The starting design was a nanobody modelled against the small subunit of nitrite reductase (NADH).

Target: MENNWIAIGHIDDIPLRGARCVKTPQGKIAVFRTAENEVFAIEDHCPHKGGPLSQGIVHGKAVTCPLHNWVISLESGKALGADEGAVATIDIRNEAGALSIRLTHQMMAAAE

Starting nanobody: QVQLVESGGGLVQAGGSLRLSCAASGFTFSVWRMEWYRQAPGKEREGVADISPDGHGTRYADSVKGRFTISRDNAKNTVYLQMNSLKPEDTAVYYCNVNIVNGDWELNTYWGQGTQVTVSA

Here is the predicted structure of the unmutated complex.
Amino acid sequence: MENNWIAIGHIDDIPLRGARCVKTPQGKIAVFRTAENEVFAIEDHCPHKGGPLSQGIVHGKAVTCPLHNWVISLESGKALGADEGAVATIDIRNEAGALSIRLTHQMMAAAE
Amino acid sequence: QVQLVESGGGLVQAGGSLRLSCAASGFTFSVWRMEWYRQAPGKEREGVADISPDGHGTRYADSVKGRFTISRDNAKNTVYLQMNSLKPEDTAVYYCNVNIVNGDWELNTYWGQGTQVTVSA
């Protein structure tokens, strides 16, 4: 699948059970690293009032928003349990520690 | 400092051809995907083509598939757009573009000045 992959950095730049953000003109993309060295990328914008998910608590493949404790699936971007909402997920790949995300023209074109 | 300089635009009759060039400097060219966009008068800027860092992955807007070819020469830090079978609707300013993520994980978008392509009926 040949799409608009953009190199962002290395998995070692992300703390275990933590995140690091890609800052874009449209906002931040939170890149999470699980305890198992899995990586996930989602908008750094909690569905409830936009809390910074990158500062949340990572448990397994989910993150708890720091503002109101919404739990968001890192795989789907959807709120879990009784909560409503979702954040956009961004495709990410890990090639021997080198990380790339797939950006769409929408995400880049708004930078003008 | 990142610079992108387009050239090769001009006036051409329908059915003709033009080759655009974009000379790049101020960054490690071979690491980054390069893109061409265009903007016709009164319209929004639209993607035309893009090419992977190694030159093997290409993507085209449906309106230009089969007529336009994007390529790059990493030794010359240059990306090209070969435009064949030109139509009046291809009339636009064509822009070269690169998105670079720096060491602080910041995405920066850079545009060239653009080169005018005018296709007469």
């Amino acid at each position: 699948m040949e799409n608009n992959w953009i190199a962002i950095g290395h998995i070692d730049d992300i703390p275990l059970r933590g995140a690091r953000c890609v800052k874009t003109p449209q906002g931040k993309i939170a890149v999470f690293r699980t305890a198992e060295n899995e990586v996930f990328a989602i908008e750094d914008h909690c569905p409830h009032k936009g809390g910074p998910l990158s500062q949340g608590i990572v448990h397994g493949k989910a993150v708890t928003c720091p503002l109101h404790n919404w739990v968001i699936s890192l795989e789907s971007g959807k709120a879990l349990g009784a909560d409503e909402g979702a954040v956009a997920t961004i495709d990410i790949r890990n090639e021997a520690g080198a990380l790339s995300i797939r950006l769409t023209h929408q995400m880049m074109a708004a930078a003008e | 400092q990142v610079q992108l300089v387009e050239s090769g635009g001009g006036l051409v009759q329908a059915g003709g051809s033009l080759r655009l060039s974009c000379a790049a400097s101020g960054f490690t060219f071979s690491v980054w995907r390069m893109e061409w966009y265009r903007q016709a008068p009164g319209k929004e800027r639209e993607g035309v083509a893009d090419i992977s860092p190694d030159g093997h992955g290409t993507r085209y807007a449906d309106s230009v598939k089969g007529r336009f070819t994007i390529s790059r020469d990493n030794a010359k830090n240059t990306v090209y757009l070969q435009m064949n079978s030109l139509k009046p609707e291809d009339t636009a300013v064509y822009y070269c573009n690169v998105n670079i993520v720096n060491g602080d994980w910041e995405l920066n978008t850079y545009w060239g000045q653009g080169t005018q392509v005018t296709v007469s009926a």

Residues are numbered sequentially along each chain, not by an antibody scheme. The binder gripped mainly through CDR3, where W105 lay against target I8, G9, D13, I14, R20, C21, V22 and V31. Binder W105 and L107 made backbone hydrogen bonds with target K23, which also formed a salt bridge with binder E106. In CDR1, W32 touched target A7, while R33 and E35 met target N4. All structures and binding effects here were computed, not measured. Each mutant carried swaps in the binder and was compared with the parent, the best design up to that point.

V101I+W105M+L107R changed three CDR3 contacts: V101 on target I8, W105 in its broad patch, and L107 on target K23 and T24. The mutant was predicted to bind much more weakly, with no reliable pose. No single swap could be blamed.

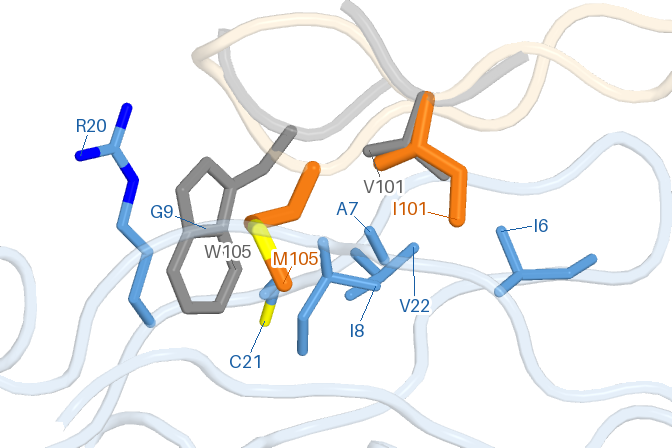
W105M and V101I overlaid on the parent's pose near target I8, R20 and V22, with old side chains gray, new ones orange and target residues blue. The close-ups each come from a single predicted structure, whose polar contacts are dashed; the text goes by what most predictions agree on, which may be fewer bonds.

V101Y+G103E+T109S altered the contact with target I8, a glycine grazing target R20, and a CDR3 threonine with no steady partner. Predicted binding was far weaker, and no clear pose emerged. Tyrosine may have been too large for position 101.

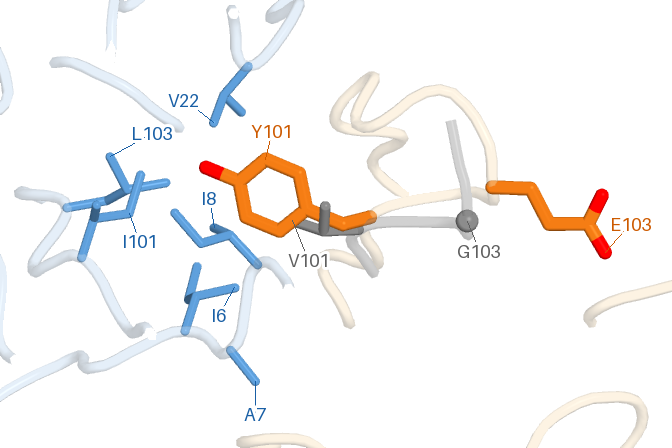
V101Y and G103E overlaid on the parent's pose near target I6, A7 and I8.

W105F+N108T+T109S shrank the central aromatic ring and changed two CDR3 residues lacking stable contacts. Modelled binding weakened sharply and the placement became uncertain. Phenylalanine probably could not cover the surface that tryptophan did.

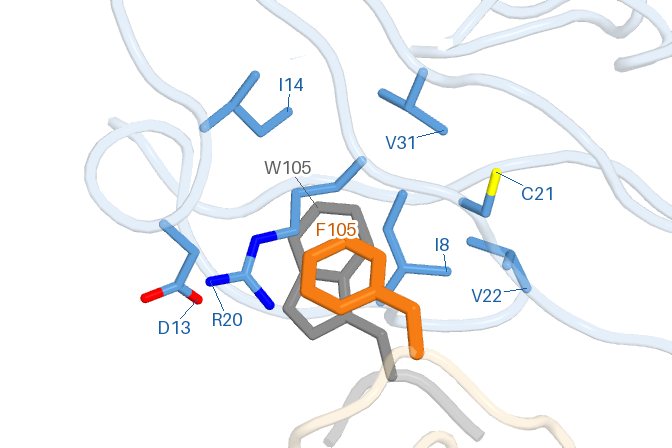
W105F among target I8, I14, R20 and V22.

G47Q+V101F+W105I combined a framework position without lasting contacts with the two residues resting on target I8. This mutant was predicted to bind much more weakly and had no dependable pose. Reshaping both hydrophobic contacts plausibly spoiled their fit.

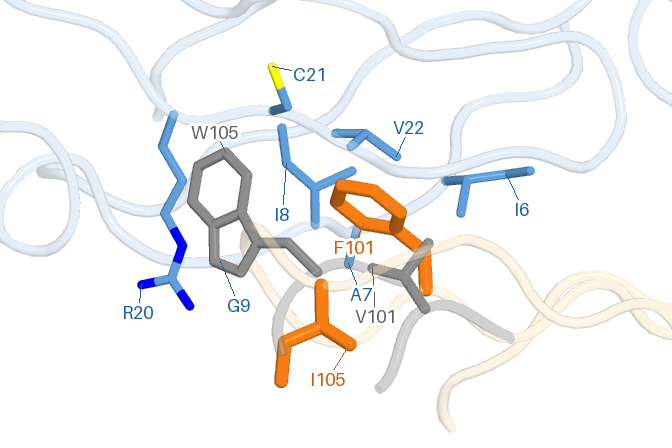
W105I and V101F overlaid on the parent's pose near target I8, C21 and V22.

S52L+G103D+W105R replaced a CDR2 serine with no steady contact, the glycine near target R20, and the tryptophan. Computed binding fell steeply, leaving no trustworthy pose. Arginine likely suited the largely nonpolar tryptophan site poorly.

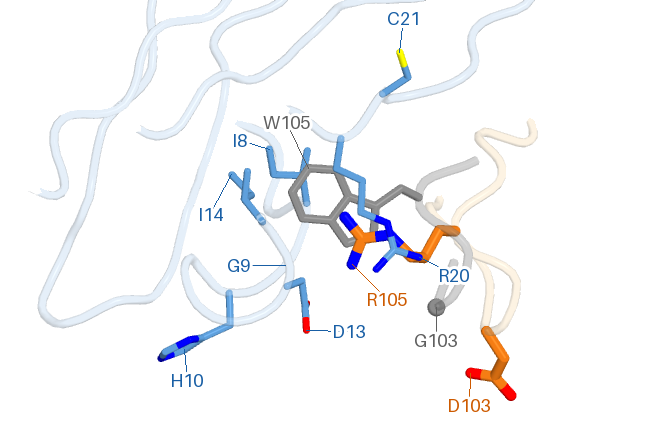
W105R and G103D overlaid on the parent's pose near target I8, D13 and R20.

D50E+S52D+D104F changed two CDR2 residues without stable partners and a CDR3 aspartate that brushed target R20. Predicted binding was about the same, and the parent was kept. E50 reached target M1 and hydrogen-bonded to target H105, to no net benefit. D52 found no partner and F104 only skimmed target R20, suggesting tolerant edge positions.

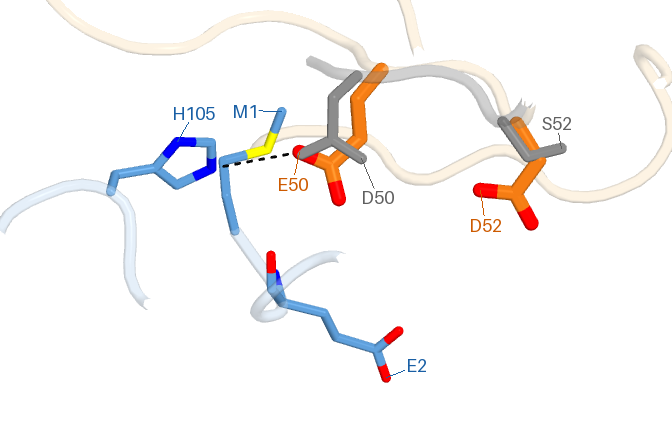
D50E and S52D with target M1, E2 and H105.

S52G+V101A+G103L revisited the CDR2 serine, the valine on target I8 and the glycine by target R20. The mutant was expected to bind far more weakly and could not be placed reliably. Even with W105 intact, lost packing at 101 or lost flexibility at 103 may have unsettled the loop.

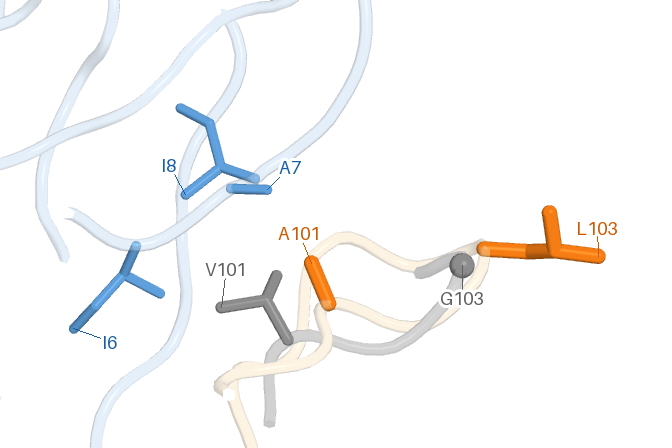
V101A and G103L beside target I6, A7 and I8.

S52G+W105Y+L107R paired the same CDR2 swap with changes to both residues bonded to the backbone of target K23. Binding was predicted to be much weaker, with no settled pose. Either CDR3 swap could have been responsible.

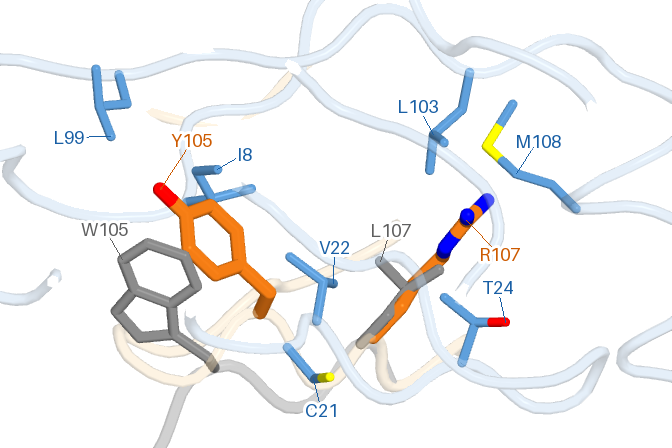
W105Y and L107R overlaid on the parent's pose near target I8, V22 and T24.

L107R alone replaced the leucine lying against target T24. It was predicted to bind much more weakly, and no credible pose remained. A long, charged side chain apparently did not suit this site, which could by itself account for both earlier mutants containing it.

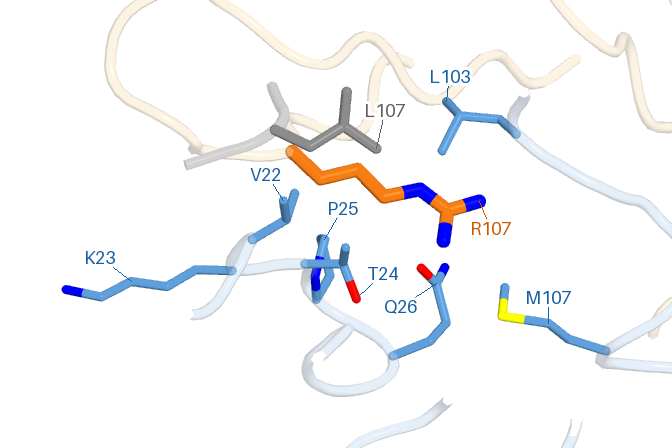
L107R near target K23, T24, P25 and L103.

G47L+N99Y+G103E changed the unengaged framework glycine, a CDR3 asparagine on target M108, and the glycine by target R20. The mutant was predicted to bind more tightly and became the parent. L47 met target M1, Y99 lay against target H105 and M108, and E103 made a hydrogen bond to target R20 involving backbone. The larger side chains probably widened the interface, though their shares could not be separated.

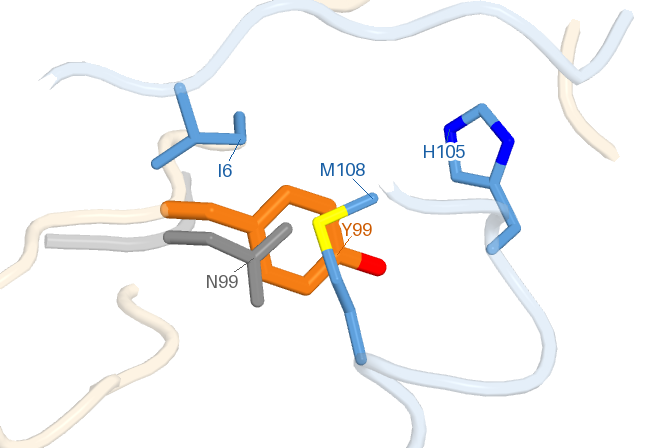
N99Y with target I6, H105 and M108.

L47G+Y99N+V101L reverted the residues on target M1, H105 and M108 and enlarged the valine at 101. Modelled binding was far weaker, without a reliable pose. Since the starting design had docked with G47 and N99, suspicion also fell on V101L.

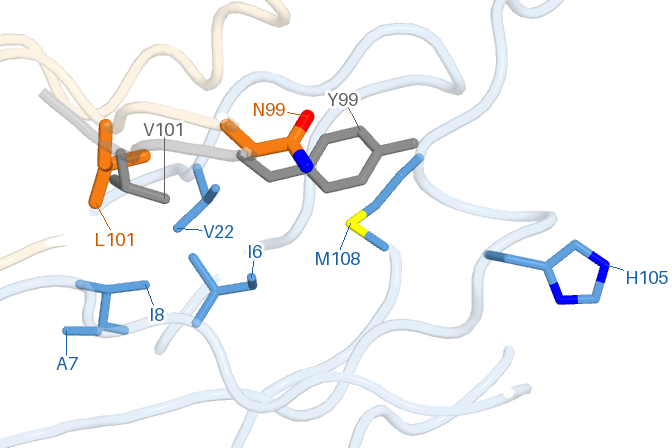
V101L and Y99N near target I8, H105 and M108.

V48L lengthened a framework residue that only grazed target M1. It was predicted to bind more tightly and was carried forward. L48 made no closer contact, but the salt bridge from binder E106 to target K23, missing in the parent, returned. The local contacts did not explain the gain, which may have been indirect.

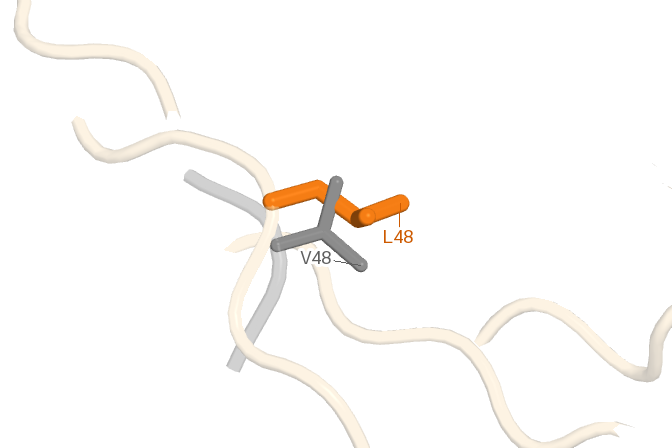
V48L, with no target residue close enough to be drawn.

T109F removed a hydroxyl from a residue that now hydrogen-bonded to the backbone of target M108. Predicted binding became much weaker. F109 reached target P25, M108 and A111, and binder W32, D50 and R59 gained contacts near the target's N-terminus. However, the E106 salt bridge was lost, as was the packing of binder E35 and Y99 on target H105. In this parent, the ring seemed to shift the binder at a net cost.

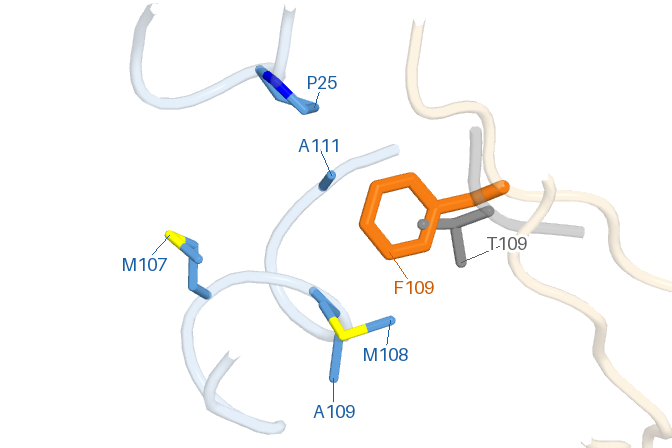
T109F near target P25, M108 and A111.

D104R+L107Q+T109L changed the aspartate skimming target R20, the leucine on target K23, T24 and M108, and the threonine bonded to target M108. The mutant was predicted to bind far more weakly, with no clear pose. Glutamine, like arginine, may have been too polar for position 107.

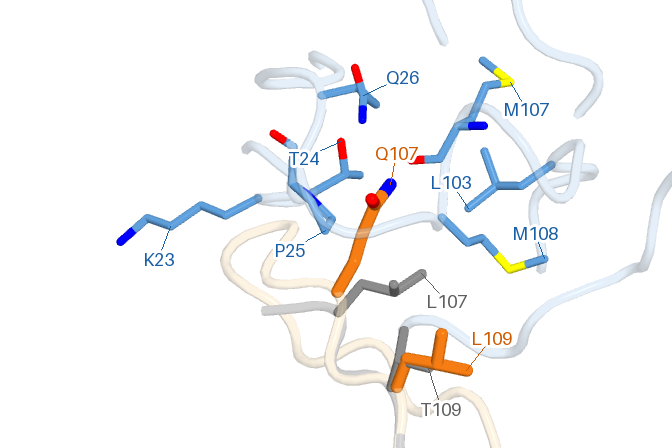
L107Q and T109L overlaid on the parent's pose near target T24, P25 and M108.

Y99K+L107I+T109V replaced three residues touching target M108, including the tyrosine on target H105. Computed binding was essentially unchanged, so the parent stayed. K99 lay on target I6 and M108, I107 kept the backbone bond and met target I6 and V22, and V109 touched target P25. Binder D50 and R59 gained hydrogen bonds while E35 lost its own, an apparently even trade.

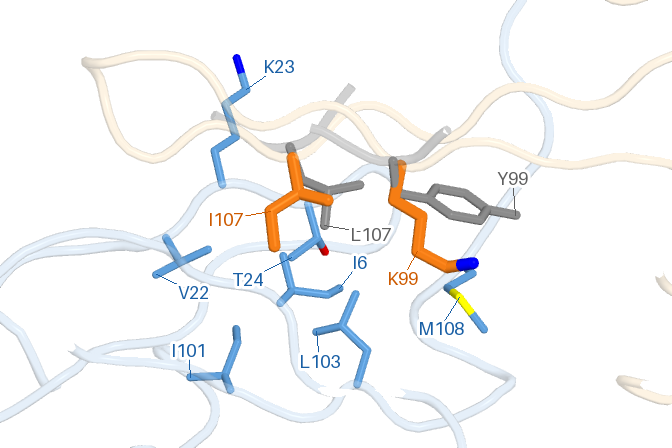
L107I and Y99K near target I6, V22 and M108.

L107F put a ring in place of the leucine on target T24 and M108. It was predicted to bind much more weakly. F107 kept the backbone bond and added target P25 and L103, but binder E35 and Y99 no longer packed on target H105. The extra bulk probably displaced neighboring contacts.

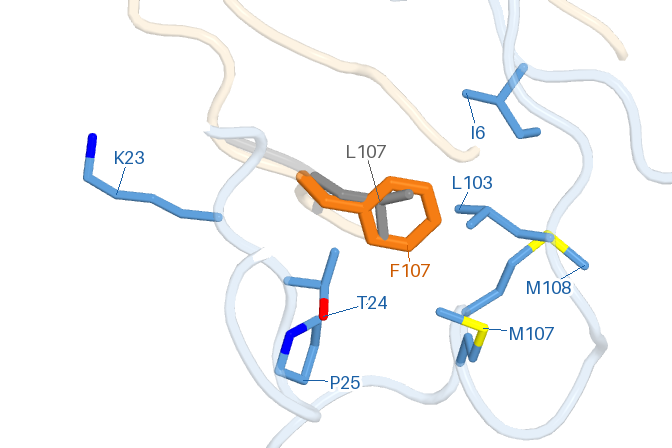
L107F among target T24, P25, L103 and M108.

Y99I+E106G+T109F changed the tyrosine on target H105 and M108, the glutamate paired with target K23, and the threonine bonded to target M108. The mutant was predicted to bind more tightly and became the parent. I99 rested on target I6 and M108, F109 covered target P25, L103, M108 and A111, and G106 scarcely reached target K23. Binder R45 gained target E112, and D50 replaced E35 in bonding to target N4. Because T109F alone had been unfavorable, a smaller residue at 99 or a more flexible one at 106 may have let the ring settle.

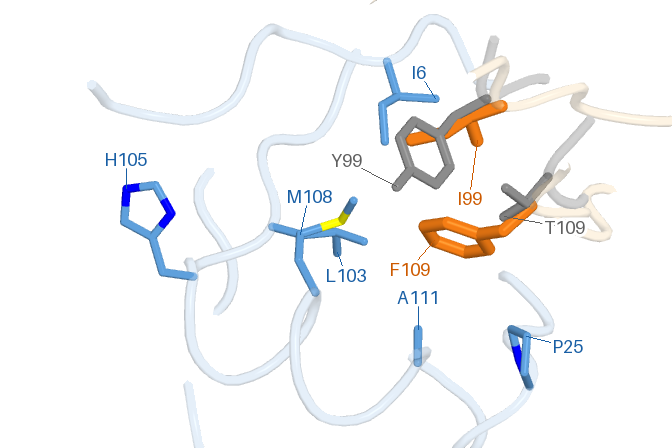
T109F and Y99I with target I6, P25, L103, M108 and A111.

L48V+G106E+F109S reverted two residues that lightly touched target M1 and K23, and removed the ring from the patch around target P25. Predicted binding was far weaker. V48 and S109 had no steady partners, and E106 touched target K23 without a salt bridge. Binder V101 regained target I8, but R45 and D50 lost their contacts. Loss of the ring was a likely contributor, though it was not tested alone.

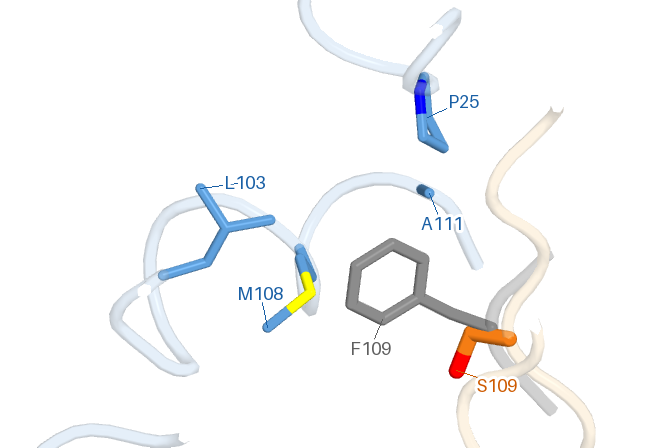
F109S near target P25, L103, M108 and A111.

W105E+G106R+L107I replaced the central tryptophan, now also bonded to the backbone of target I8, the glycine by target K23, and the leucine on target I6, V22 and T24. The mutant was predicted to bind much more weakly and had no reliable pose. Isoleucine had been tolerated earlier, so the charged swaps were the likelier cause.

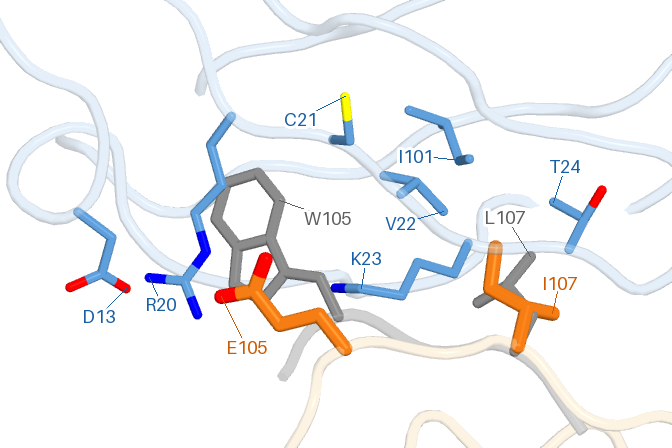
W105E and L107I overlaid on the parent's pose near target D13, R20, V22 and K23.

The best design carried G47L+V48L+N99I+G103E+E106G+T109F. It had a confidently modelled interface and was predicted to bind far more tightly than the start.

Best design: QVQLVESGGGLVQAGGSLRLSCAASGFTFSVWRMEWYRQAPGKERELLADISPDGHGTRYADSVKGRFTISRDNAKNTVYLQMNSLKPEDTAVYYCNVIIVNEDWGLNFYWGQGTQVTVSA

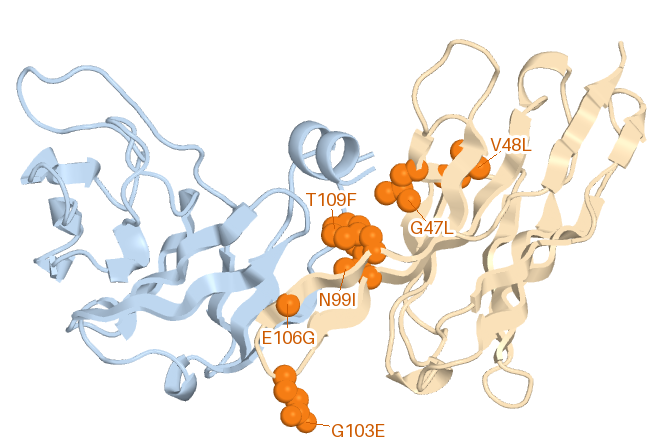
The final complex, with the target pale blue, the binder pale orange and side chains differing from the start as orange spheres.

The predictions favored a CDR3 held by backbone bonds to target K23, with tryptophan at binder 105 over target I8, I14, V22 and V31. Every mutant replacing W105 or V101 lost its pose, although neither was changed alone and V101 had no steady contact in the best design. Binder 107 favored a medium aliphatic side chain, leucine or isoleucine, and disfavored arginine, phenylalanine and probably glutamine. Phenylalanine at binder 109 suited target P25, L103, M108 and A111, but was favored only alongside I99 and G106, and the salt bridge to target K23 was dispensable in that setting. Outside CDR3, the predictions favored leucine at binder 48, while L47 on target M1 and D50 and R59 around target N4 extended the interface. Added contacts alone did not ensure tighter predicted binding, and bulk that disturbed neighboring contacts was disfavored.